Fitting an antibody to the small subunit of acetolactate synthase

How does an antibody grip a surface where oily and charged groups lie side by side? Covering a nonpolar side chain is usually favorable, but covering its polar neighbor strips away water that a new partner must replace. That is the problem posed by our target, the acetolactate synthase small subunit from Vulcanisaeta, at a site spanning helix, strand and loop.

The target sequence, possibly a single domain of the protein: MSYSNFSIEFTIINDVNPLDAVVRAMNVLRRGKVTIRHITVDMSDSAIRVSVKASGEEDEVRWICNKLDKLYDIVNVKYMPEEVQPNKVVIRNG

The starting antibody, a pair of heavy and light variable domains: VH: EVQLVQSGAEVKKPGSSVKVSCKASGGTFKIHRFSWVRQAPGQGLEWMGVILPILGEANYAQKFQGRVTITADESTSTAYMELSSLRSEDTAVYYCARKRKRSVISGLEYWGQGTLVTVSS VL: NFMLTQPHSVSESPGKTVTISCTRSSGSFGDSPAQWYQQRPGSAPTTVIYENNKRPSGVPDRFSGSIDSSSNSASLTISGLKTEDEADYYCQSSEFFSPNLVFGGGTKLTVL

Predicted structure:
């Protein structure tokens, strides 16, 4: 089990009710057992791109990704450890 | 019902390129991932890459990075795979396949009939 | 990067049960499910199991899938084996939420 910072990214497509799709995705995040630090929702074209910075256990982030992936509106889910500042090496102990 | 129909067999010289098409019908094209998988004679299935047409995003197996280009044309509901610098080892049946669901973790459900590409001098 | 390892071949008599294994070198099938494809000679592959243990419509219920976390393996089980089941079988999975697919080496099933 590792508790750390993660970036979660996903793409929402719903040409009929785009805001409803965003709300459904946000409800998944709300139900996740992580601390949400930052959310960006870019609705500038038909493919809505969402970026989330969250802190928690990796198993909880994986749960969120699985729930997002099951939503009809979502086509692309991924997560990764959060990037540190450019040109800085991250040193981790276990 | 979803069907994937591929272009016909090709015979190519070493050093040339081949572009195989995969036309999808019976479903929504742009929101589903299309994978390309090849099979050399007597060998197993080998994943080459994938495209998600609505994002224009392709991912390639490291083995093919630099030689393969996967594209999609939404207007014709057709995915393409182009393999360059052909060698005799590239002789294989090339399949396109679409995932069962739009989710990333779902399996491939619909397979094209395969396209035999023979590379010979 | 991970590998999926399958036995090269298995054989069994008609009416019996066969199990084909697929061992994952890293990651888990709980996070990234196993898919199973059947390929008869001269034909394109078809899906017989997806998402570890689900059957597509039209696949007989004598085909079943399972995973075992302790051995980090997936299994395809075919009961009531028929001669028409003679084929190559491939497992497939991916890294967690990666669109990149990984296939096992394949298992030739012979029905004697």
């Amino acid at each position: 089990m590792s508790y750390s910072n993660f970036s979660i990214e996903f793409t929402i497509i719903n040409d009929v009710n785009p805001l409803d799709a965003v709300v459904r995705a946000m409800n998944v995040l709300r139900r996740g057992k992580v601390t949400i630090r930052h959310i960006t929702v870019d609705m500038s074209d038909s493919a809505i791109r969402v970026s989330v910075k969250a802190s928690g256990e990796e198993d909880e982030v994986r749960w969120i990704c699985n729930k997002l992936d099951k939503l009809y509106d979502i086509v692309n889910v991924k997560y990764m450890p959060e990037e540190v500042q450019p040109n800085k090496v991250v040193i981790r102990n276990g | 019902e979803v069907q994937l129909v591929q272009s016909g067999a090709e015979v190519k010289k070493p050093g040339s390129s081949v572009k195989v098409s995969c036309k999808a019908s019976g479903g929504t094209f742009k929101i589903h991932r299309f994978s390309w998988v090849r099979q050399a004679p007597g060998q197993g299935l080998e994943w080459m890459g994938v495209i998600l047409p609505i994002l224009g995003e392709a991912n390639y197996a490291q083995k093919f990075q630099g030689r393969v280009t996967i594209t999609a044309d939404e207007s014709t509901s057709t995915a393409y795979m182009e393999l360059s610098s052909l060698r005799s080892e590239d002789t294989a049946v090339y399949y396109c396949a679409r995932k069962r669901k739009r989710s990333v973790i779902s399996g491939l459900e619909y397979w094209g009939q395969g396209t035999l590409v023979t590379v010979s001098s | 990067n991970f590998m999926l390892t399958q036995p090269h071949s298995v054989s069994e008599s008609p009416g019996k049960t066969v199990t084909i294994s697929c061992t994952r070198s890293s990651g888990s099938f709980g996070d990234s499910p196993a898919q199973w494809y059947q390929q008869r000679p001269g034909s394109a592959p078809t899906t017989v199991i997806y998402e570890n243990n689900k059957r597509p419509s039209g696949v007989p219920d004598r085909f079943s899938g399972s995973i075992d976390s302790s051995s980090n393996s997936a299994s395809l089980t075919i009961s009531g084996l028929k001669t028409e089941d003679e084929a190559d079988y491939y497992c497939q999975s991916s890294e967690f939420f990666s669109p990149n697919l990984v296939f096992g080496g394949g298992t030739k099933l012979t029905v004697l």

All the structures and binding effects here are computed, and only experiments could confirm them. Numbering is sequential along each chain. I mark antibody residues as heavy or light, so unmarked residues belong to the target.

At the outset, the heavy chain reaches Ile13, Asp69 and the loop around Asn76, while the light chain meets the helix bearing Arg62 and Cys65. Each round starts from the best design so far.

We begin with heavy Ile31→Tyr, in the first heavy loop, where the isoleucine only grazes Val75. The result is a predicted gain, and we carry it forward. The tyrosine rests against Ile13 and hydrogen bonds to Asp15, so its ring and hydroxyl plausibly suit this mixed patch.

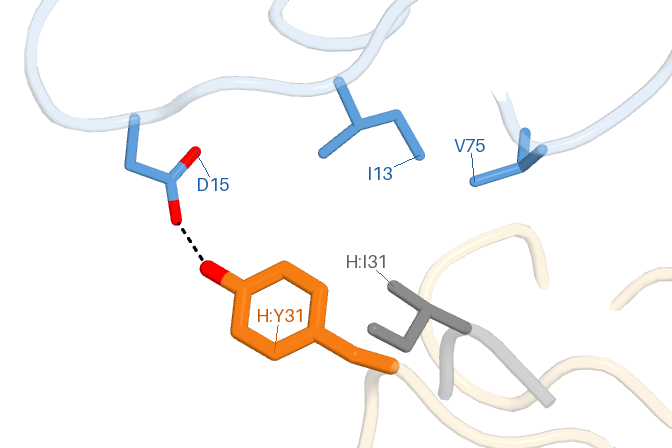
Heavy Ile31→Tyr, with the old side chain in gray, the new one in orange, and target Ile13, Asp15 and Val75 in blue. Dashes in these pictures mark polar contacts in a single prediction; the text counts only contacts that most of the models share.

Round two tries heavy Leu52→Tyr, in the second heavy loop, where the leucine lies against Val75. This brings a large predicted loss. The antibody cannot be placed reliably on the target, so crowding by the larger ring is only a guess.

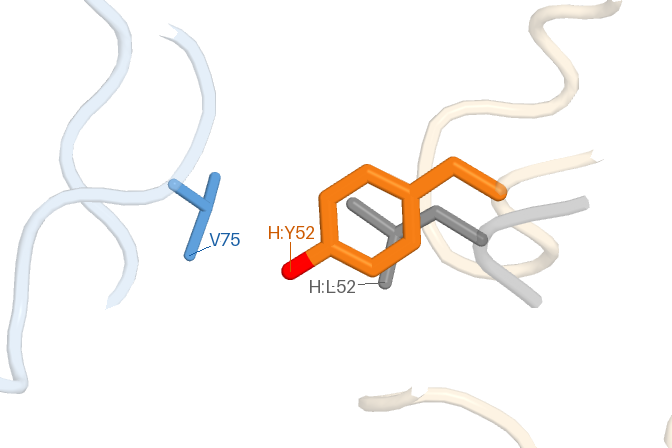
Heavy Leu52→Tyr, with target Val75.

Nearby, heavy Ile54→Leu alters a side chain that touches Ile13. A loss is predicted. Leucine still reaches Ile13, while light Phe96, across the interface, leaves Cys65. The local contacts do not explain the difference.

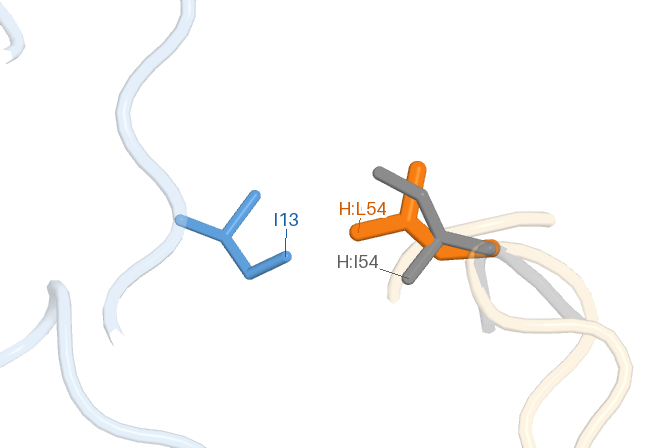
Heavy Ile54→Leu beside target Ile13.

In round four, heavy Leu55→Asp puts a charge in place of another contact with Ile13. It comes out as a predicted loss. The aspartate forms a salt bridge with Arg49 and a hydrogen bond with Asn76, but heavy Tyr31 loses its bond to Asp15 and heavy Leu52 moves from Val75 to Asn76. The new pairing may not repay those disturbances.

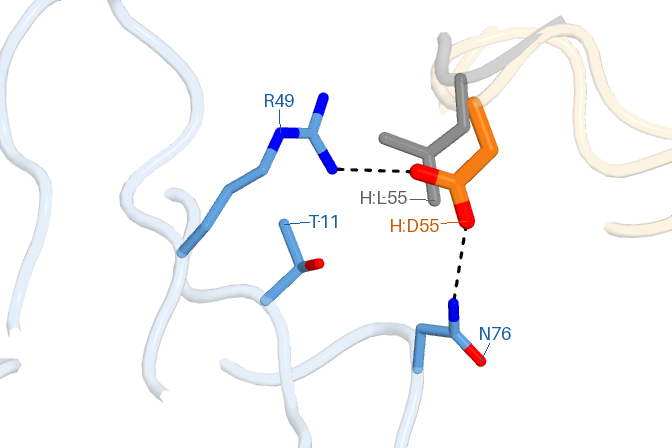
Heavy Leu55→Asp near target Thr11, Arg49 and Asn76, with the old binder overlaid on the new pose.

Round five combines heavy Leu52→Asp + heavy Ser103→Asp + light Phe97→Leu. The leucine touches Val75; in the chains' third loops, the serine hydrogen bonds to Asp69 and the phenylalanine covers Cys65, Asp69 and Val77. Together they give a predicted loss. Light Leu97 keeps those partners, but heavy Asp52 finds no stable contact and heavy Asp103 sits near the likewise negative Asp69. Repulsion probably contributes, though we cannot separate the replacements.

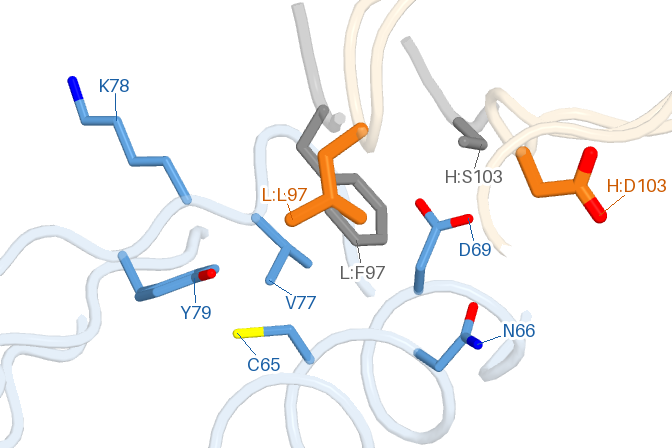
Light Phe97→Leu + heavy Ser103→Asp, with target Cys65, Asp69 and Val77.

Next comes heavy Lys30→Arg + heavy Tyr31→Ile + heavy Leu55→Asp. Beforehand, the lysine pairs with Asp15, the tyrosine contacts Asp15 and Ile13, and the leucine touches Ile13. We get a predicted gain, making this the best design so far. The antibody shifts: heavy Arg30 brushes Ser46, the restored heavy Ile31 meets Ile13, and heavy Asp55 forms a salt bridge with Arg49 while hydrogen bonding to Thr11 and Asn76. The same aspartate was unfavorable alone, which suggests that its value depends on its neighbors.

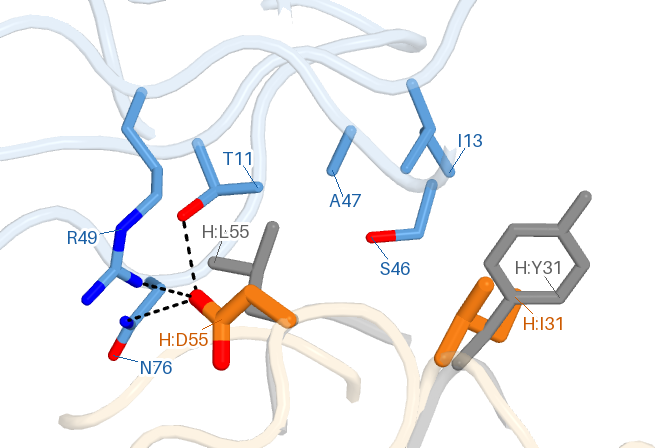
Heavy Leu55→Asp + heavy Tyr31→Ile near target Thr11, Ile13, Arg49 and Asn76, with the old binder overlaid on the new pose.

Round seven is heavy Arg33→Leu. The arginine lies against Asn76 and hydrogen bonds to it. The predicted gain is large, and the leucine stays. It hardly touches Asn76, but heavy Leu52 now reaches Thr11, heavy Asn59 bonds to Lys78, and heavy Arg102 makes a backbone-to-backbone hydrogen bond with Asn76. Removing a long, charged side chain may let the surrounding loops settle.

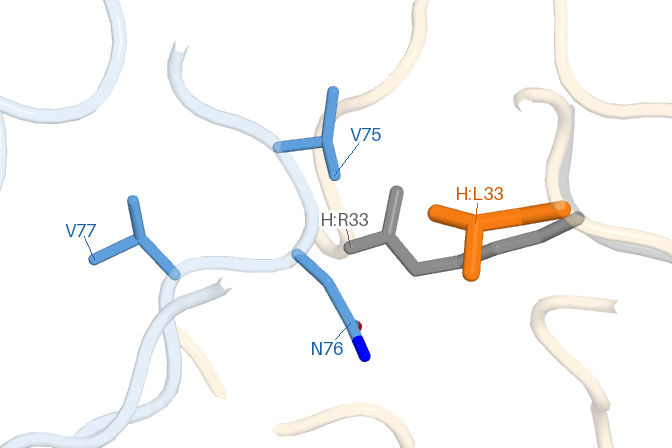
Heavy Arg33→Leu, with target Val75, Asn76 and Val77.

Round eight brings heavy Arg30→Ser + heavy Leu52→Ile + heavy Ile54→Phe. The arginine bonds to Ser46, the leucine covers Thr11, Val75 and Asn76, and the isoleucine meets Ile13 and Ala47. The set yields a predicted loss. Heavy Phe54 adds contact with Ser46, but heavy Ser30 has no lasting partner and heavy Ile52 misses Thr11, which together may outweigh the addition.

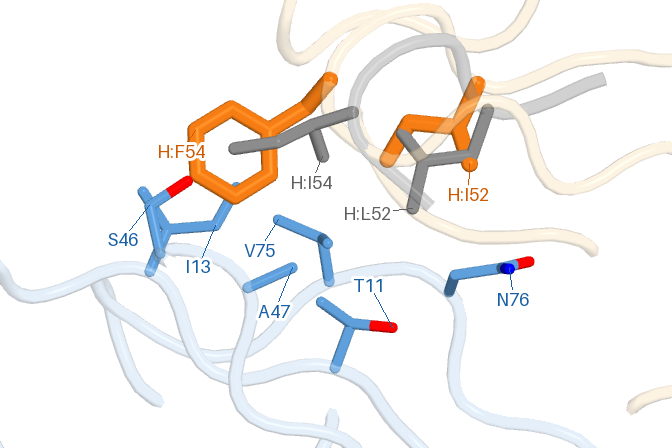
Heavy Ile54→Phe + heavy Leu52→Ile, with target Thr11, Ile13, Ser46, Ala47, Val75 and Asn76.

Now consider light Phe97→Val. Here the residue spans Cys65, Asn66, Asp69, Val77, Lys78 and Tyr79, and its backbone bonds to that of Tyr79. A large predicted loss follows. Valine retains only Cys65, Asn66 and Val77, and light Asp31 loses its salt bridge to Arg62. Valine seems too small to fill the space between helix and strand.

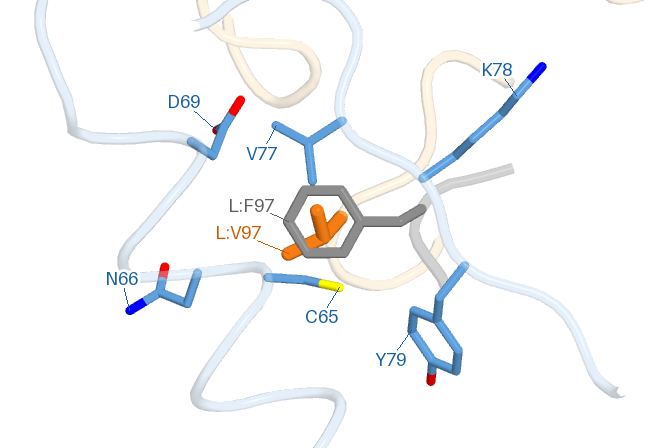
Light Phe97→Val, with target Cys65, Asn66, Asp69, Val77, Lys78 and Tyr79.

In the same loop, light Pro99→Thr changes a residue resting on Lys78. The prediction is essentially unchanged, so proline remains. Threonine also rests on Lys78, although heavy Asn59 loses its bond there. That contact apparently does not require the proline ring.

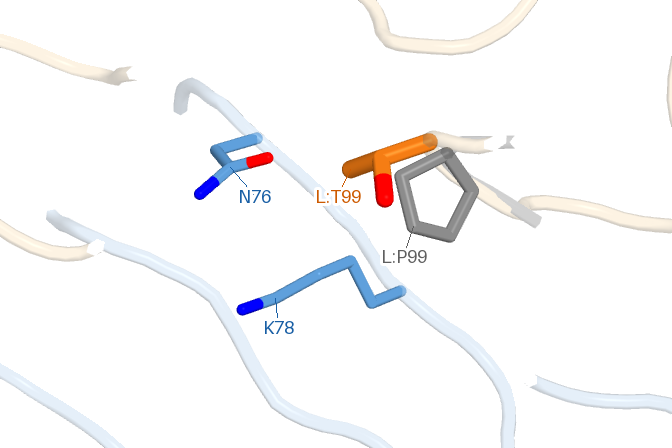
Light Pro99→Thr, with target Asn76 and Lys78.

Round eleven tries heavy Leu33→Tyr, where the leucine only skims Asn76. We see a predicted loss. Tyrosine presses against Asn76 and hydrogen bonds to it, as arginine did, while heavy Leu52 leaves Thr11 and heavy Asn59 releases Lys78. A bulky partner for Asn76 here seems to cost contacts elsewhere.

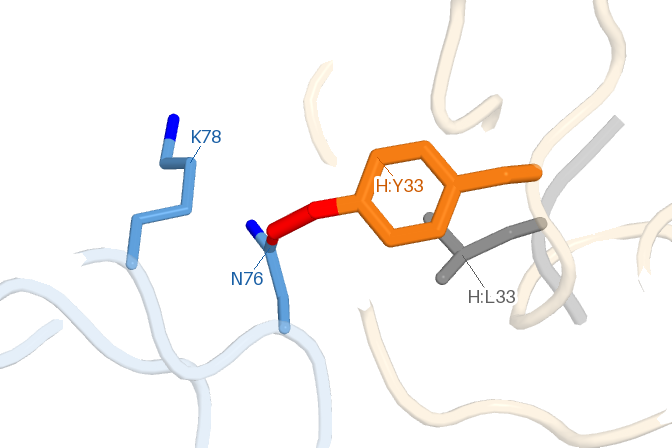
Heavy Leu33→Tyr, with target Asn76 and Lys78.

We turn to heavy Leu52→Ser + heavy Asp55→Glu + light Phe96→Trp. The leucine covers Thr11, Val75 and Asn76, the aspartate bonds to Thr11 and Arg49, and the phenylalanine lies against Arg62, Cys65 and Tyr79. The predicted loss is large. In a shifted pose, heavy Ser52 only bonds to Asn76, heavy Glu55 forms its salt bridge with Lys78 instead of Arg49, and light Trp96 keeps just Arg62. Poorer nonpolar contact on both chains is a likely cause.

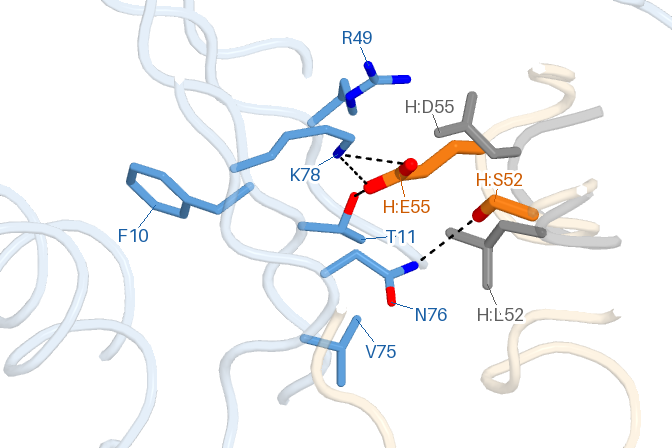
Heavy Asp55→Glu + heavy Leu52→Ser near target Thr11, Arg49, Asn76 and Lys78, with the old binder overlaid on the new pose.

Round thirteen is heavy Arg102→Leu + heavy Val104→Trp + light Phe97→Ser. The arginine contacts Val75 and the Asn76 backbone, the valine touches Asn76, and the phenylalanine bridges helix and strand. Out comes a large predicted loss. With no dependable structure, we cannot read new contacts, though losing that phenylalanine plausibly contributes.

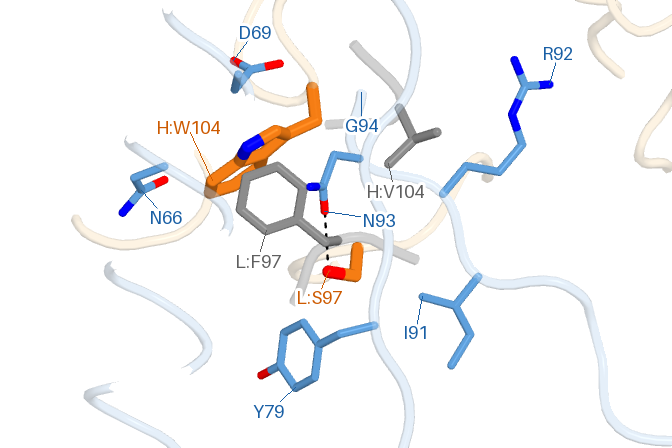
Light Phe97→Ser + heavy Val104→Trp, with target Asn66, Asp69, Tyr79 and Ile91 through Gly94.

Next we take heavy Ile31→Phe + heavy Ser103→Lys + light Phe97→Gly. The old residues meet Ile13, Asp69 and the surface between Cys65 and Tyr79, respectively. This gives a large predicted loss. The antibody moves, with heavy Phe31 still on Ile13 and heavy Lys103 bonding to the backbones of Asp69, Leu71 and Ile74. Light Gly97 keeps only its backbone bond to Tyr79, and the new bonds probably cannot compensate for the missing ring.

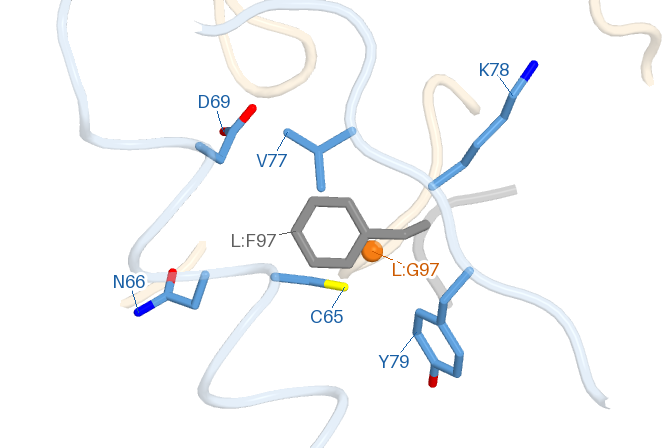
Light Phe97→Gly, with target Cys65, Asn66, Asp69, Val77, Lys78 and Tyr79.

In round fifteen, heavy Arg102→Gln replaces a residue that touches Val75 and pairs backbones with Asn76. Neither gain nor loss is evident in the prediction, and arginine stays. Glutamine preserves both contacts, suggesting that the charge matters little here.

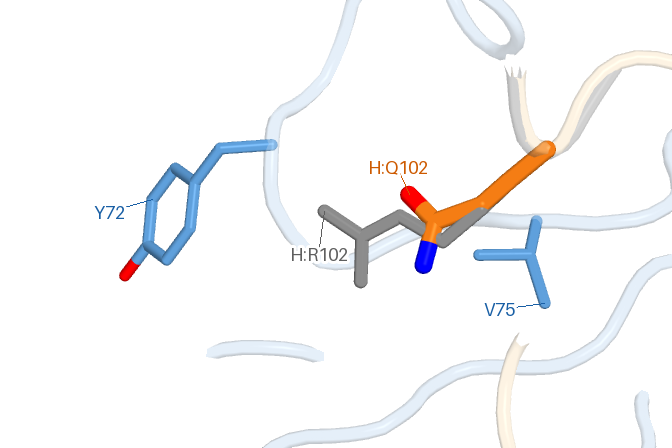
Heavy Arg102→Gln, with target Tyr72 and Val75.

Then comes heavy Arg30→Lys + heavy Val104→Ala + light Asp31→Lys. The arginine bonds to Ser46, the valine touches Asn76, and the aspartate, in the first light loop, pairs with Arg62. A large loss is predicted. The pose changes, heavy Lys30 lacks a stable partner, and heavy Ala104 merely grazes Asp69 and Val77. Light Lys31 puts a positive charge beside Arg62, so repulsion may be part of the cost.

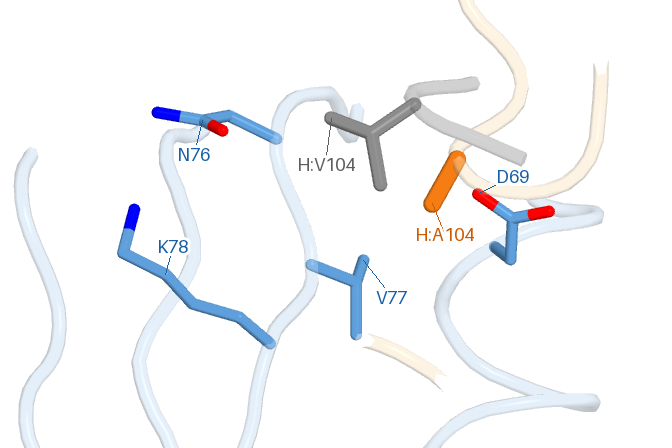
Heavy Val104→Ala, with target Asp69, Asn76, Val77 and Lys78.

Round seventeen combines heavy Arg102→Met + heavy Ser103→His + light Phe96→Ile. The arginine contacts Val75 and Asn76, the serine bonds to Asp69, and the phenylalanine covers Arg62, Cys65 and Tyr79. The outcome is a large predicted loss. As the antibody shifts, heavy Met102 keeps both contacts, heavy His103 touches Asp69 without the hydrogen bond, and light Ile96 retains only Arg62. Light Asp31 also loses its salt bridge. A looser fit along the helix seems likely, though no single replacement can take the blame.

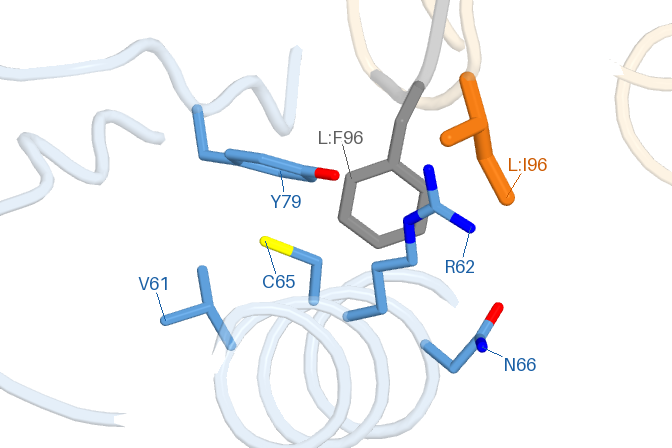
Light Phe96→Ile, with target Val61, Arg62, Cys65, Asn66 and Tyr79.

The best design overall comes from round seven. It differs from the start by heavy Lys30→Arg + heavy Arg33→Leu + heavy Leu55→Asp, with a large predicted gain and a confidently modelled interface.

Its sequence: VH: EVQLVQSGAEVKKPGSSVKVSCKASGGTFRIHLFSWVRQAPGQGLEWMGVILPIDGEANYAQKFQGRVTITADESTSTAYMELSSLRSEDTAVYYCARKRKRSVISGLEYWGQGTLVTVSS VL: NFMLTQPHSVSESPGKTVTISCTRSSGSFGDSPAQWYQQRPGSAPTTVIYENNKRPSGVPDRFSGSIDSSSNSASLTISGLKTEDEADYYCQSSEFFSPNLVFGGGTKLTVL

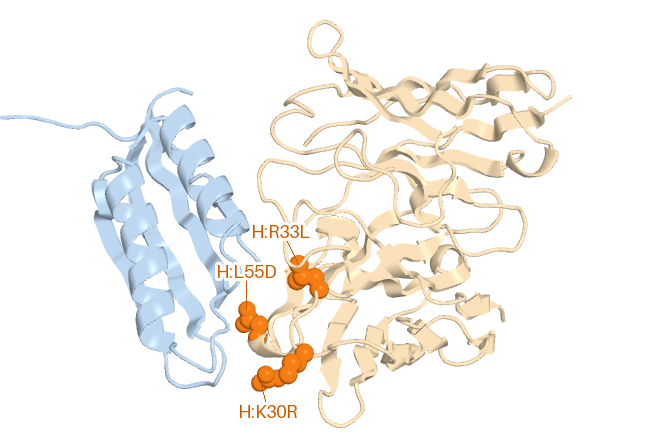
The whole final complex, with the target in pale blue, the antibody in pale orange, and side chains that differ from the start as orange spheres.

So what does this target want? On the light chain, the predictions favor phenylalanines at positions 96 and 97, covering the surface around Cys65 and Tyr79, and a negative charge at 31 facing Arg62. The evidence is most direct for light Phe97, since the other two are replaced only in combinations.

On the heavy chain, they favor leucine at 52 over Thr11, Val75 and Asn76, isoleucine at 54 against Ile13, and a small hydrogen bond donor at 103 for Asp69. Heavy Asp55 pairs with Arg49, but is favored only alongside heavy Arg30 and heavy Ile31. Heavy position 33 does better with leucine than with larger residues that bond to Asn76, while heavy 102 tolerates glutamine and light 99 tolerates threonine.

The predictions argue against shrinking light Phe97, putting tyrosine at heavy 52, or placing like charges beside Asp69 and Arg62. They also suggest weighing any new hydrogen bond against the neighboring contacts it displaces.